# A nanobody against a helical DUF892 protein

The starting design is a nanobody modelled against the helices of its target, a DUF892 family protein from Nitrososphaerota.

Target sequence: MTLEEGLELIDNYKKGIEKFLETLPEQSVQLGTEMVKTLTMNAKNEIKNLESIEKALKRPPKYESGLSE

Starting nanobody: EVQLVESGGGVVQPGGSLRLSCAASGFDYIVIPDYWYRQAAGIERELIAAISFGGATTYVDSVKGRFTISRDNSENTMYLQMNSLRAEDTGLYYCARYFYRPSSSGGDGKGFKSWGQGTLVTVSS

Modelled complex:
């Protein structure tokens, strides 16, 4: 798997989780408010984890961080 | 087309254990979370456990500490380990999966949920 293929996979997972998140508010009658809150929190944390991986894969090779400025 | 098939249901005494399986066959879709639901007679189907893409698990209070959801990606199979079963756990158990079809794979960029047929669990003395 190339770097470009890996980044595309991460982006597709993020989009899928975002679409799933959009469905949760309308499910609160069936799932209950607490279950919706927990599923929402888990989905948002998964997006954050994917963003961290994506950022690490895009890090410049010669310098530890482009944010040193 | 995605197909989900549950198995492992049966009759057990209170305090007993069962392990349910949900095998999936089908297409190259992105699976976001997997679910187990149950339905007792005269009651709407309720979510009891979920496992996310990254492995985070969620349970309703009535099954916490007794049920464990897990997934084996190499076999495309999800499991529900049910311990310390009670009469009120009797019901039809369904697996469900939320799929996402990215447009880069020829999909419409939308998600959908697919259901299995259900497997019956009876907890009776």
């Amino acid at each position: 798997m190339t770097l470009e293929e890996g980044l595309e996979l991460i982006d597709n997972y993020k989009k899928g989780i975002e679409k799933f998140l959009e469905t949760l508010p309308e499910q609160s009658v069936q799932l209950g408010t607490e279950m919706v809150k927990t599923l929402t929190m888990n989905a948002k944390n998964e997006i954050k984890n994917l963003e961290s991986i994506e950022k690490a894969l895009k890090r410049p090779p010669k310098y530890e961080s482009g944010l040193s400025e | 087309e995605v197909q989900l098939v549950e198995s492992g249901g049966g009759v057990v005494q209170p305090g007993g254990s069962l392990r349910l399986s949900c095998a999936a066959s089908g297409f190259d879709y992105i699976v976001i979370p997997d679910y187990w639901y149950r339905q007792a007679a005269g009651i709407e189907r309720e979510l009891i456990a979920a496992i996310s893409f990254g492995g985070a698990t969620t349970y309703v209070d009535s099954v916490k500490g007794r049920f464990t959801i897990s997934r084996d990606n190499s076999e495309n199979t999800m499991y529900l380990q049910m311990n310390s079963l009670r009469a009120e756990d009797t019901g039809l158990y369904y697996c469900a999966r939320y799929f996402y079809r990215p447009s880069s794979s020829g999909g419409d960029g939308k998600g959908f949920k697919s259901w299995g047929q259900g497997t019956l669990v009876t907890v009776s003395s």

Residues are numbered sequentially along each chain, not by an antibody scheme. The nanobody's CDR1 loop lies along the target from N12 to F20, with CDR3 alongside. CDR2 hydrogen-bonds to target N42 and E46, while framework residue L47 rests against target L31 and M35. All structures and effects here are computed predictions, and real binding may differ.

Each round makes one substitution in the current lead, the best design so far.

## CDR1, CDR3 and the helix they share

What does I32W do in CDR1? Predicted affinity is lower. The isoleucine fits against target G16, I17 and F20, whereas the tryptophan variant cannot be placed reliably. Its large ring may not fit the space over the target's glycine.

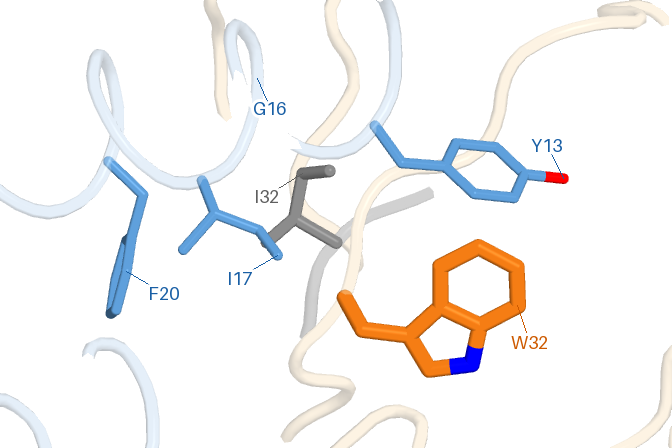
I32W beside target Y13, G16, I17 and F20, with the old side chain in gray, the new one in orange and target residues in blue. Dashes in these pictures mark polar contacts in a single prediction; the text counts only contacts that most of the models share.

How does I32K fare at the same position? It is predicted to diminish binding, and the nanobody's placement is again uncertain. Lysine would bring a charge into the nonpolar patch that isoleucine covers, which is probably costly.

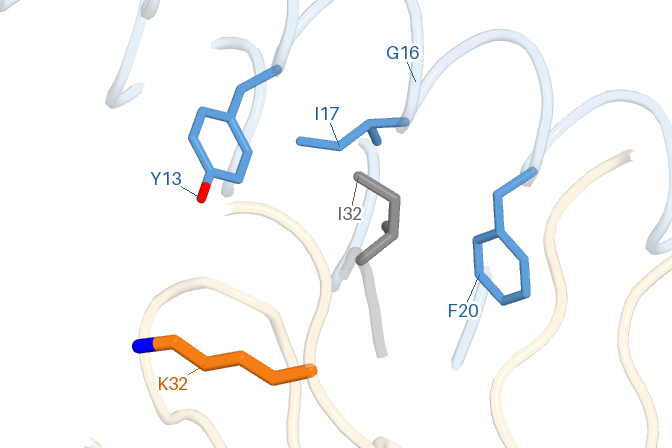
I32K laid onto the earlier design's pose, with target Y13, G16, I17 and F20.

What happens with S104H in CDR3? Predicted affinity is lower, so the starting design remains the current lead. Serine hydrogen-bonds to target N12, but the histidine variant has no dependable bound structure. A ring may be too bulky where a small hydroxyl fits.

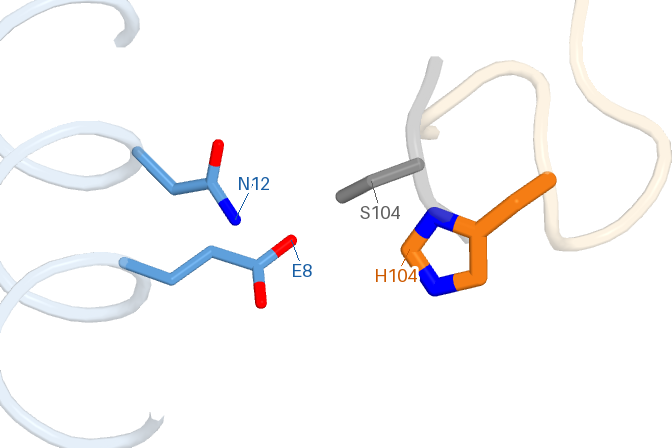
S104H superimposed on the earlier design's pose, with target E8 and N12.

What follows from I30L in CDR1? It is predicted to boost binding and becomes the current lead. Leucine keeps isoleucine's contacts with target N12 and Y13, and binder I32 now reaches Y13 too. Moving the side chain's branch away from the backbone may let the loop settle more snugly.

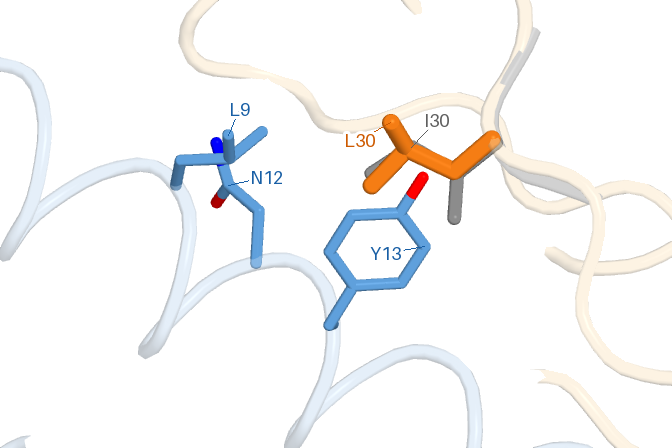
I30L with target L9, N12 and Y13.

How does S104T compare? Predicted affinity is about the same, and serine stays. In the L30 background, either residue hydrogen-bonds to target E8 and N12. Threonine keeps the hydroxyl, and there appears to be room for its extra methyl group.

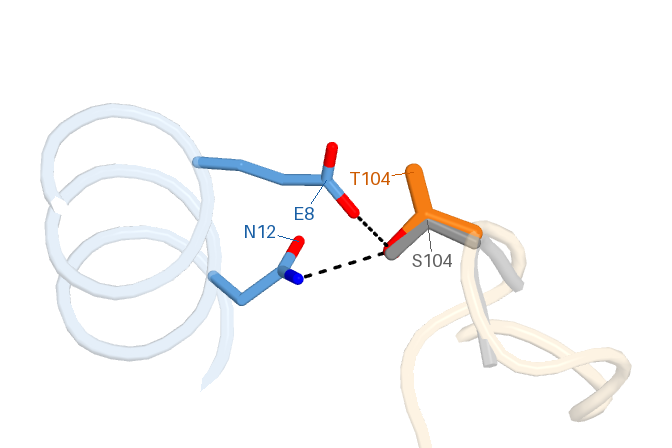
S104T with target E8 and N12.

What is the effect of L30V? Predicted affinity is far lower. Leucine's contacts with target N12 and Y13 give way to an uncertain binding arrangement. Valine is shorter and, like isoleucine, branches next to the backbone, so both reach and shape may matter.

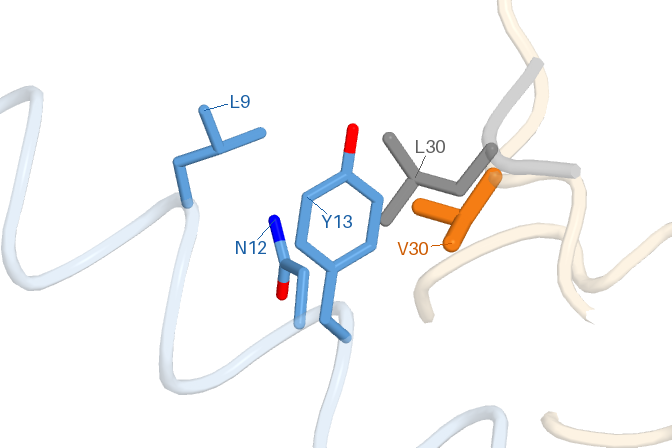
L30V near target L9, N12 and Y13.

## Farther along CDR3

What comes of F112S? Predicted affinity is much higher, and the substitution joins L30 in the current lead. Neither phenylalanine nor serine touches the target consistently, so contacts do not explain the gain. An effect on the shape of CDR3 is one possibility.

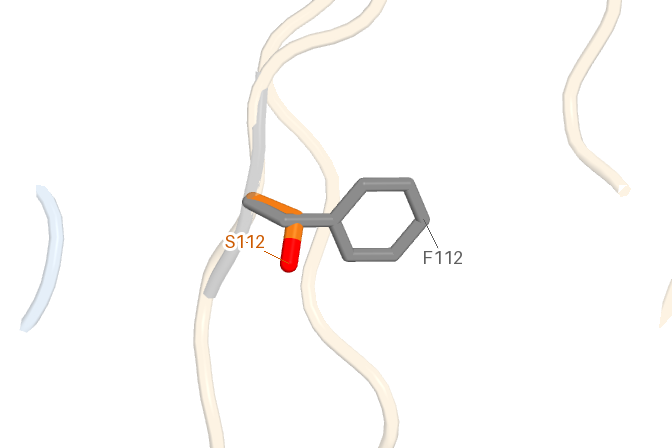
F112S, with no target residue close enough to be drawn.

And what of G109W? It is predicted to diminish binding sharply. Glycine only grazes target K19, and with tryptophan no reliable complex emerges. The loop may need glycine's flexibility, or may simply lack room for a large ring.

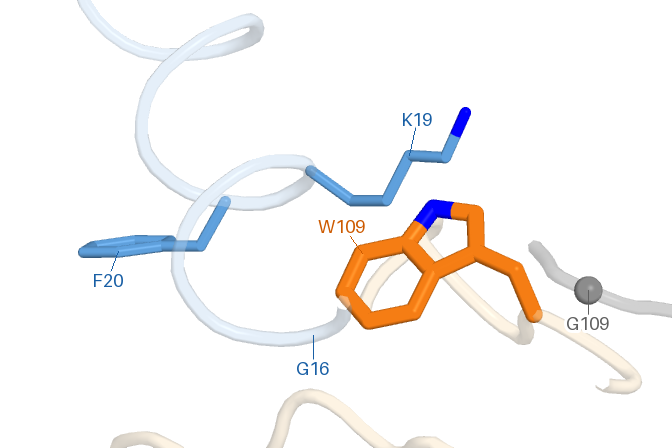
G109W laid onto the earlier design's pose, with target G16, K19 and F20.

## Packing across the three loops

Back in CDR1, what does I32G do? Predicted affinity is far lower. Isoleucine touches target Y13, G16, I17 and F20, while glycine merely brushes F20. Elsewhere, binder L30 loses target N12, binder A56 loses target N42, and binder S104 loses its hydrogen bond to target E8. Together with the tryptophan and lysine rounds, this suggests that a medium-sized nonpolar side chain here anchors the wider interface.

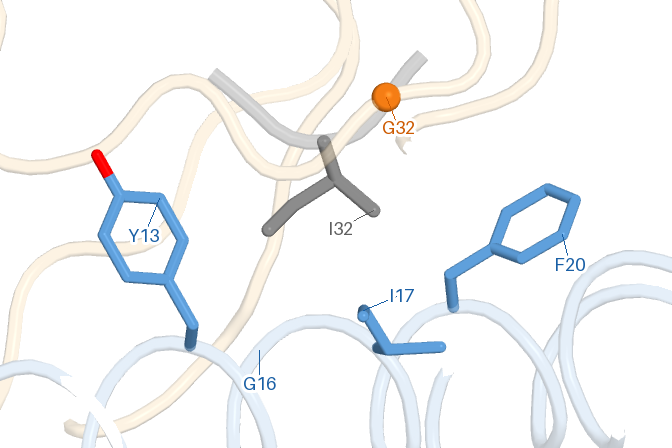
I32G with target Y13, G16, I17 and F20.

How does P102N fare in CDR3? A large drop in binding is predicted. Proline sits against target N12, whereas the asparagine variant's position is unresolved. Exchanging a rigid nonpolar ring for a polar amide could disturb either that contact or the loop's shape.

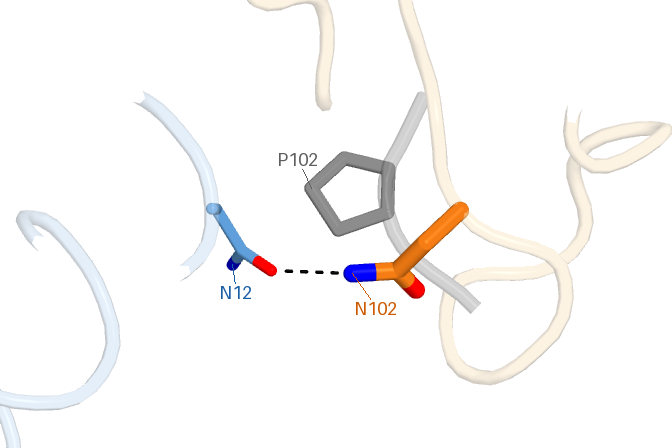
P102N beside target N12.

What happens with T58H in CDR2? Predicted affinity is much lower. Threonine lies against target M35 and T38 and hydrogen-bonds to N42. Histidine touches these residues and target L39 as well, but the hydrogen bond disappears, as does binder A56's contact with N42. The ring may crowd the loop against the helix: touching more of the target need not mean fitting it better.

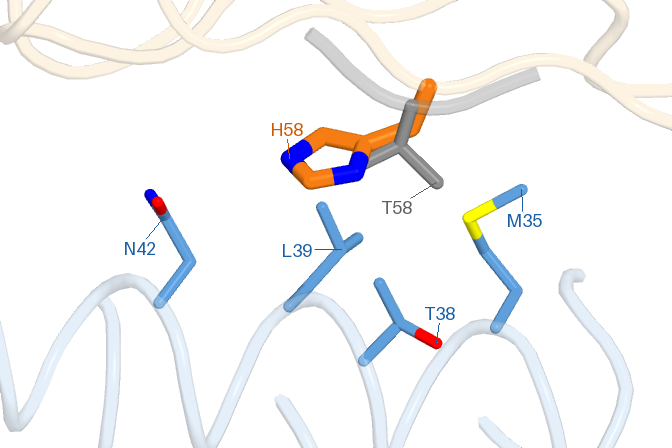
T58H with target M35, T38, L39 and N42.

## CDR1 and the target's aromatic residues

Where does L30A leave the design? It is predicted to diminish binding greatly, and no trustworthy placement remains. Alanine's methyl group is probably too short to replace leucine against target N12 and Y13, in keeping with the valine result.

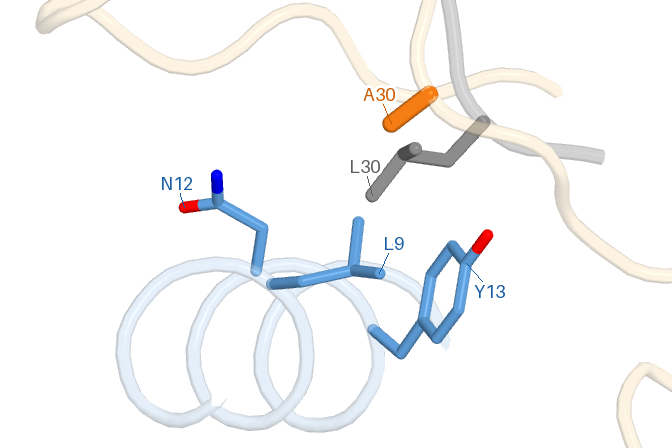
L30A with target L9, N12 and Y13.

What does P33Q bring? Predicted affinity is higher, and Q33 is carried forward with L30 and S112. Both proline and glutamine lean on target F20, and binder F53 loses a backbone hydrogen bond to target E46. These contacts do not account for the improvement, though a freer backbone or a longer side chain might suit the spot.

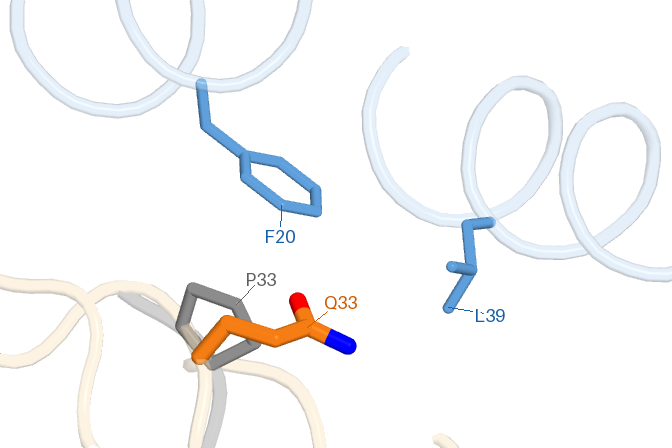
P33Q with target F20 and L39.

## Polar contacts of CDR2 and CDR3

How does A56I compare in CDR2? Predicted affinity barely moves, so alanine stays. Isoleucine keeps alanine's contact with target N42 and adds E46, while binder F53 gains target I17. Extra hydrocarbon beside polar residues may offer little net benefit.

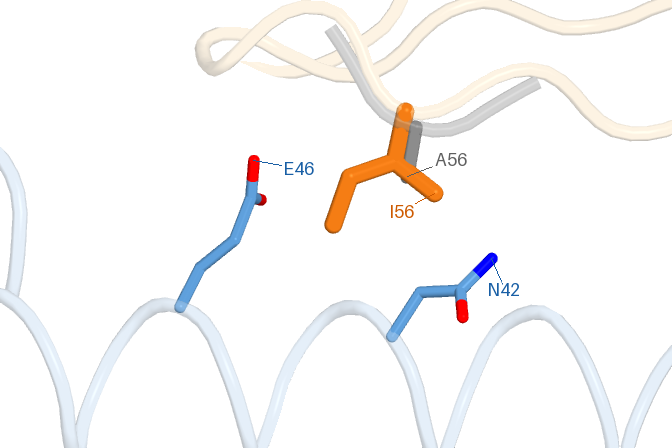
A56I with target N42 and E46.

What results from T58A? Binding is predicted to be about the same, and threonine is retained. Alanine still meets target M35 and T38 but loses the hydrogen bond to N42. The backbone of binder T57 bonds to N42 instead, perhaps compensating, while binder Y98 loses its bond to the backbone of target K19. Set beside the histidine result, this suggests that small size matters more here than the hydroxyl.

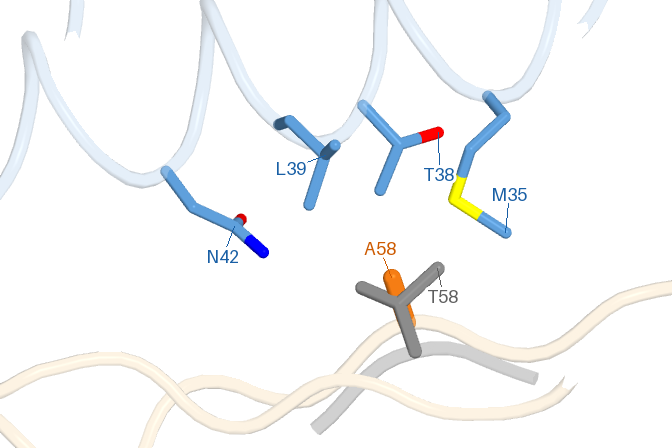
T58A with target M35, T38, L39 and N42.

What about P102T in CDR3? Predicted affinity is essentially unchanged, and proline stays. Threonine preserves the contact with target N12, although binder Y100 loses touch with N12 and binder S104 loses its hydrogen bonds to target E8 and N12. Those bonds therefore seem dispensable in this variant. Threonine's branched, partly nonpolar side chain may stand in for proline better than asparagine's does.

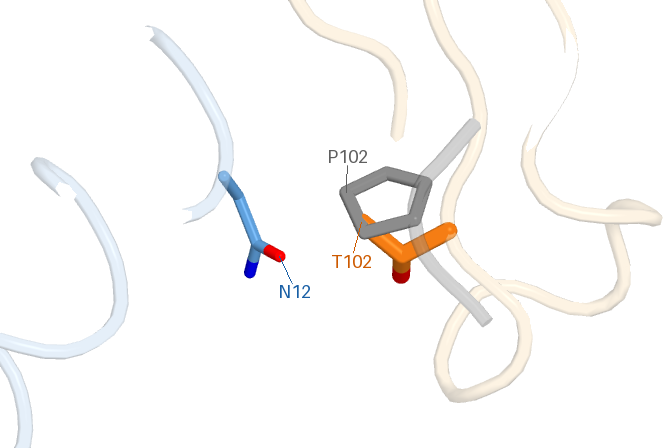
P102T beside target N12.

What does G54S do in CDR2? It leaves predicted affinity roughly level and is not adopted. Serine keeps glycine's backbone hydrogen bond to target E46 and adds both a side-chain bond and packing there, while binder F53 gains target I17. The cost of stripping water from the polar groups may offset the new bond.

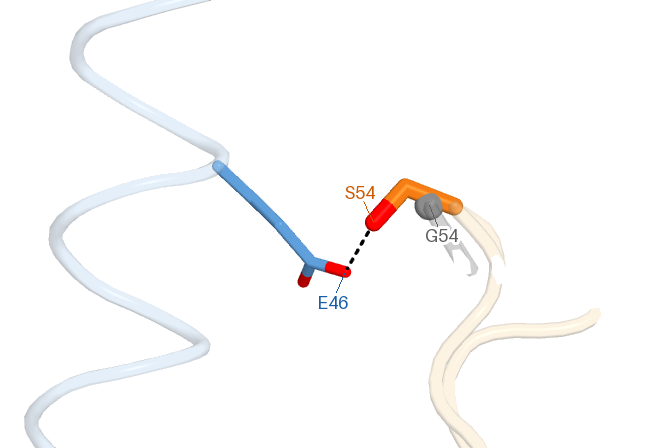
G54S beside target E46.

## The whole interface

The best design overall carries I30L/P33Q/F112S, and its predicted affinity is far higher than that of the start. Its interface is modelled with confidence.

Final nanobody: EVQLVESGGGVVQPGGSLRLSCAASGFDYLVIQDYWYRQAAGIERELIAAISFGGATTYVDSVKGRFTISRDNSENTMYLQMNSLRAEDTGLYYCARYFYRPSSSGGDGKGSKSWGQGTLVTVSS

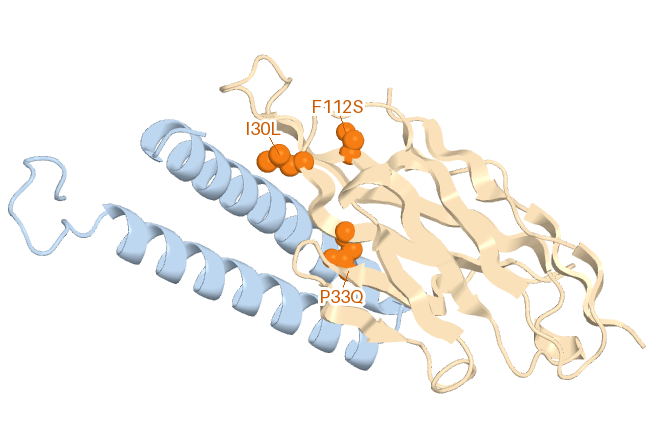
The final complex, with the target in pale blue, the binder in pale orange and the side chains of I30L/P33Q/F112S as orange spheres.

The predictions favor well-fitted nonpolar side chains in CDR1: leucine at binder position 30 against target N12 and Y13, and isoleucine at 32 against target Y13, G16, I17 and F20. They prefer glutamine to proline at binder position 33, beside target F20, and serine to phenylalanine at 112, which makes no lasting contact.

Around this core, the predictions favor compact binder residues: threonine or alanine at 58, proline or threonine at 102, and serine or threonine at 104. Binder L47, F53, Y98 and Y100 supply further packing, and S52 hydrogen-bonds to target E46, though no round tests alternatives to them.

The changes to avoid, by these predictions, are shorter side chains at binder positions 30 and 32, a positive charge at 32, asparagine at 102, and bulky rings at 32, 58, 104 or 109. Extra contacts with target E46 from binder positions 54 or 56 bring no clear predicted gain.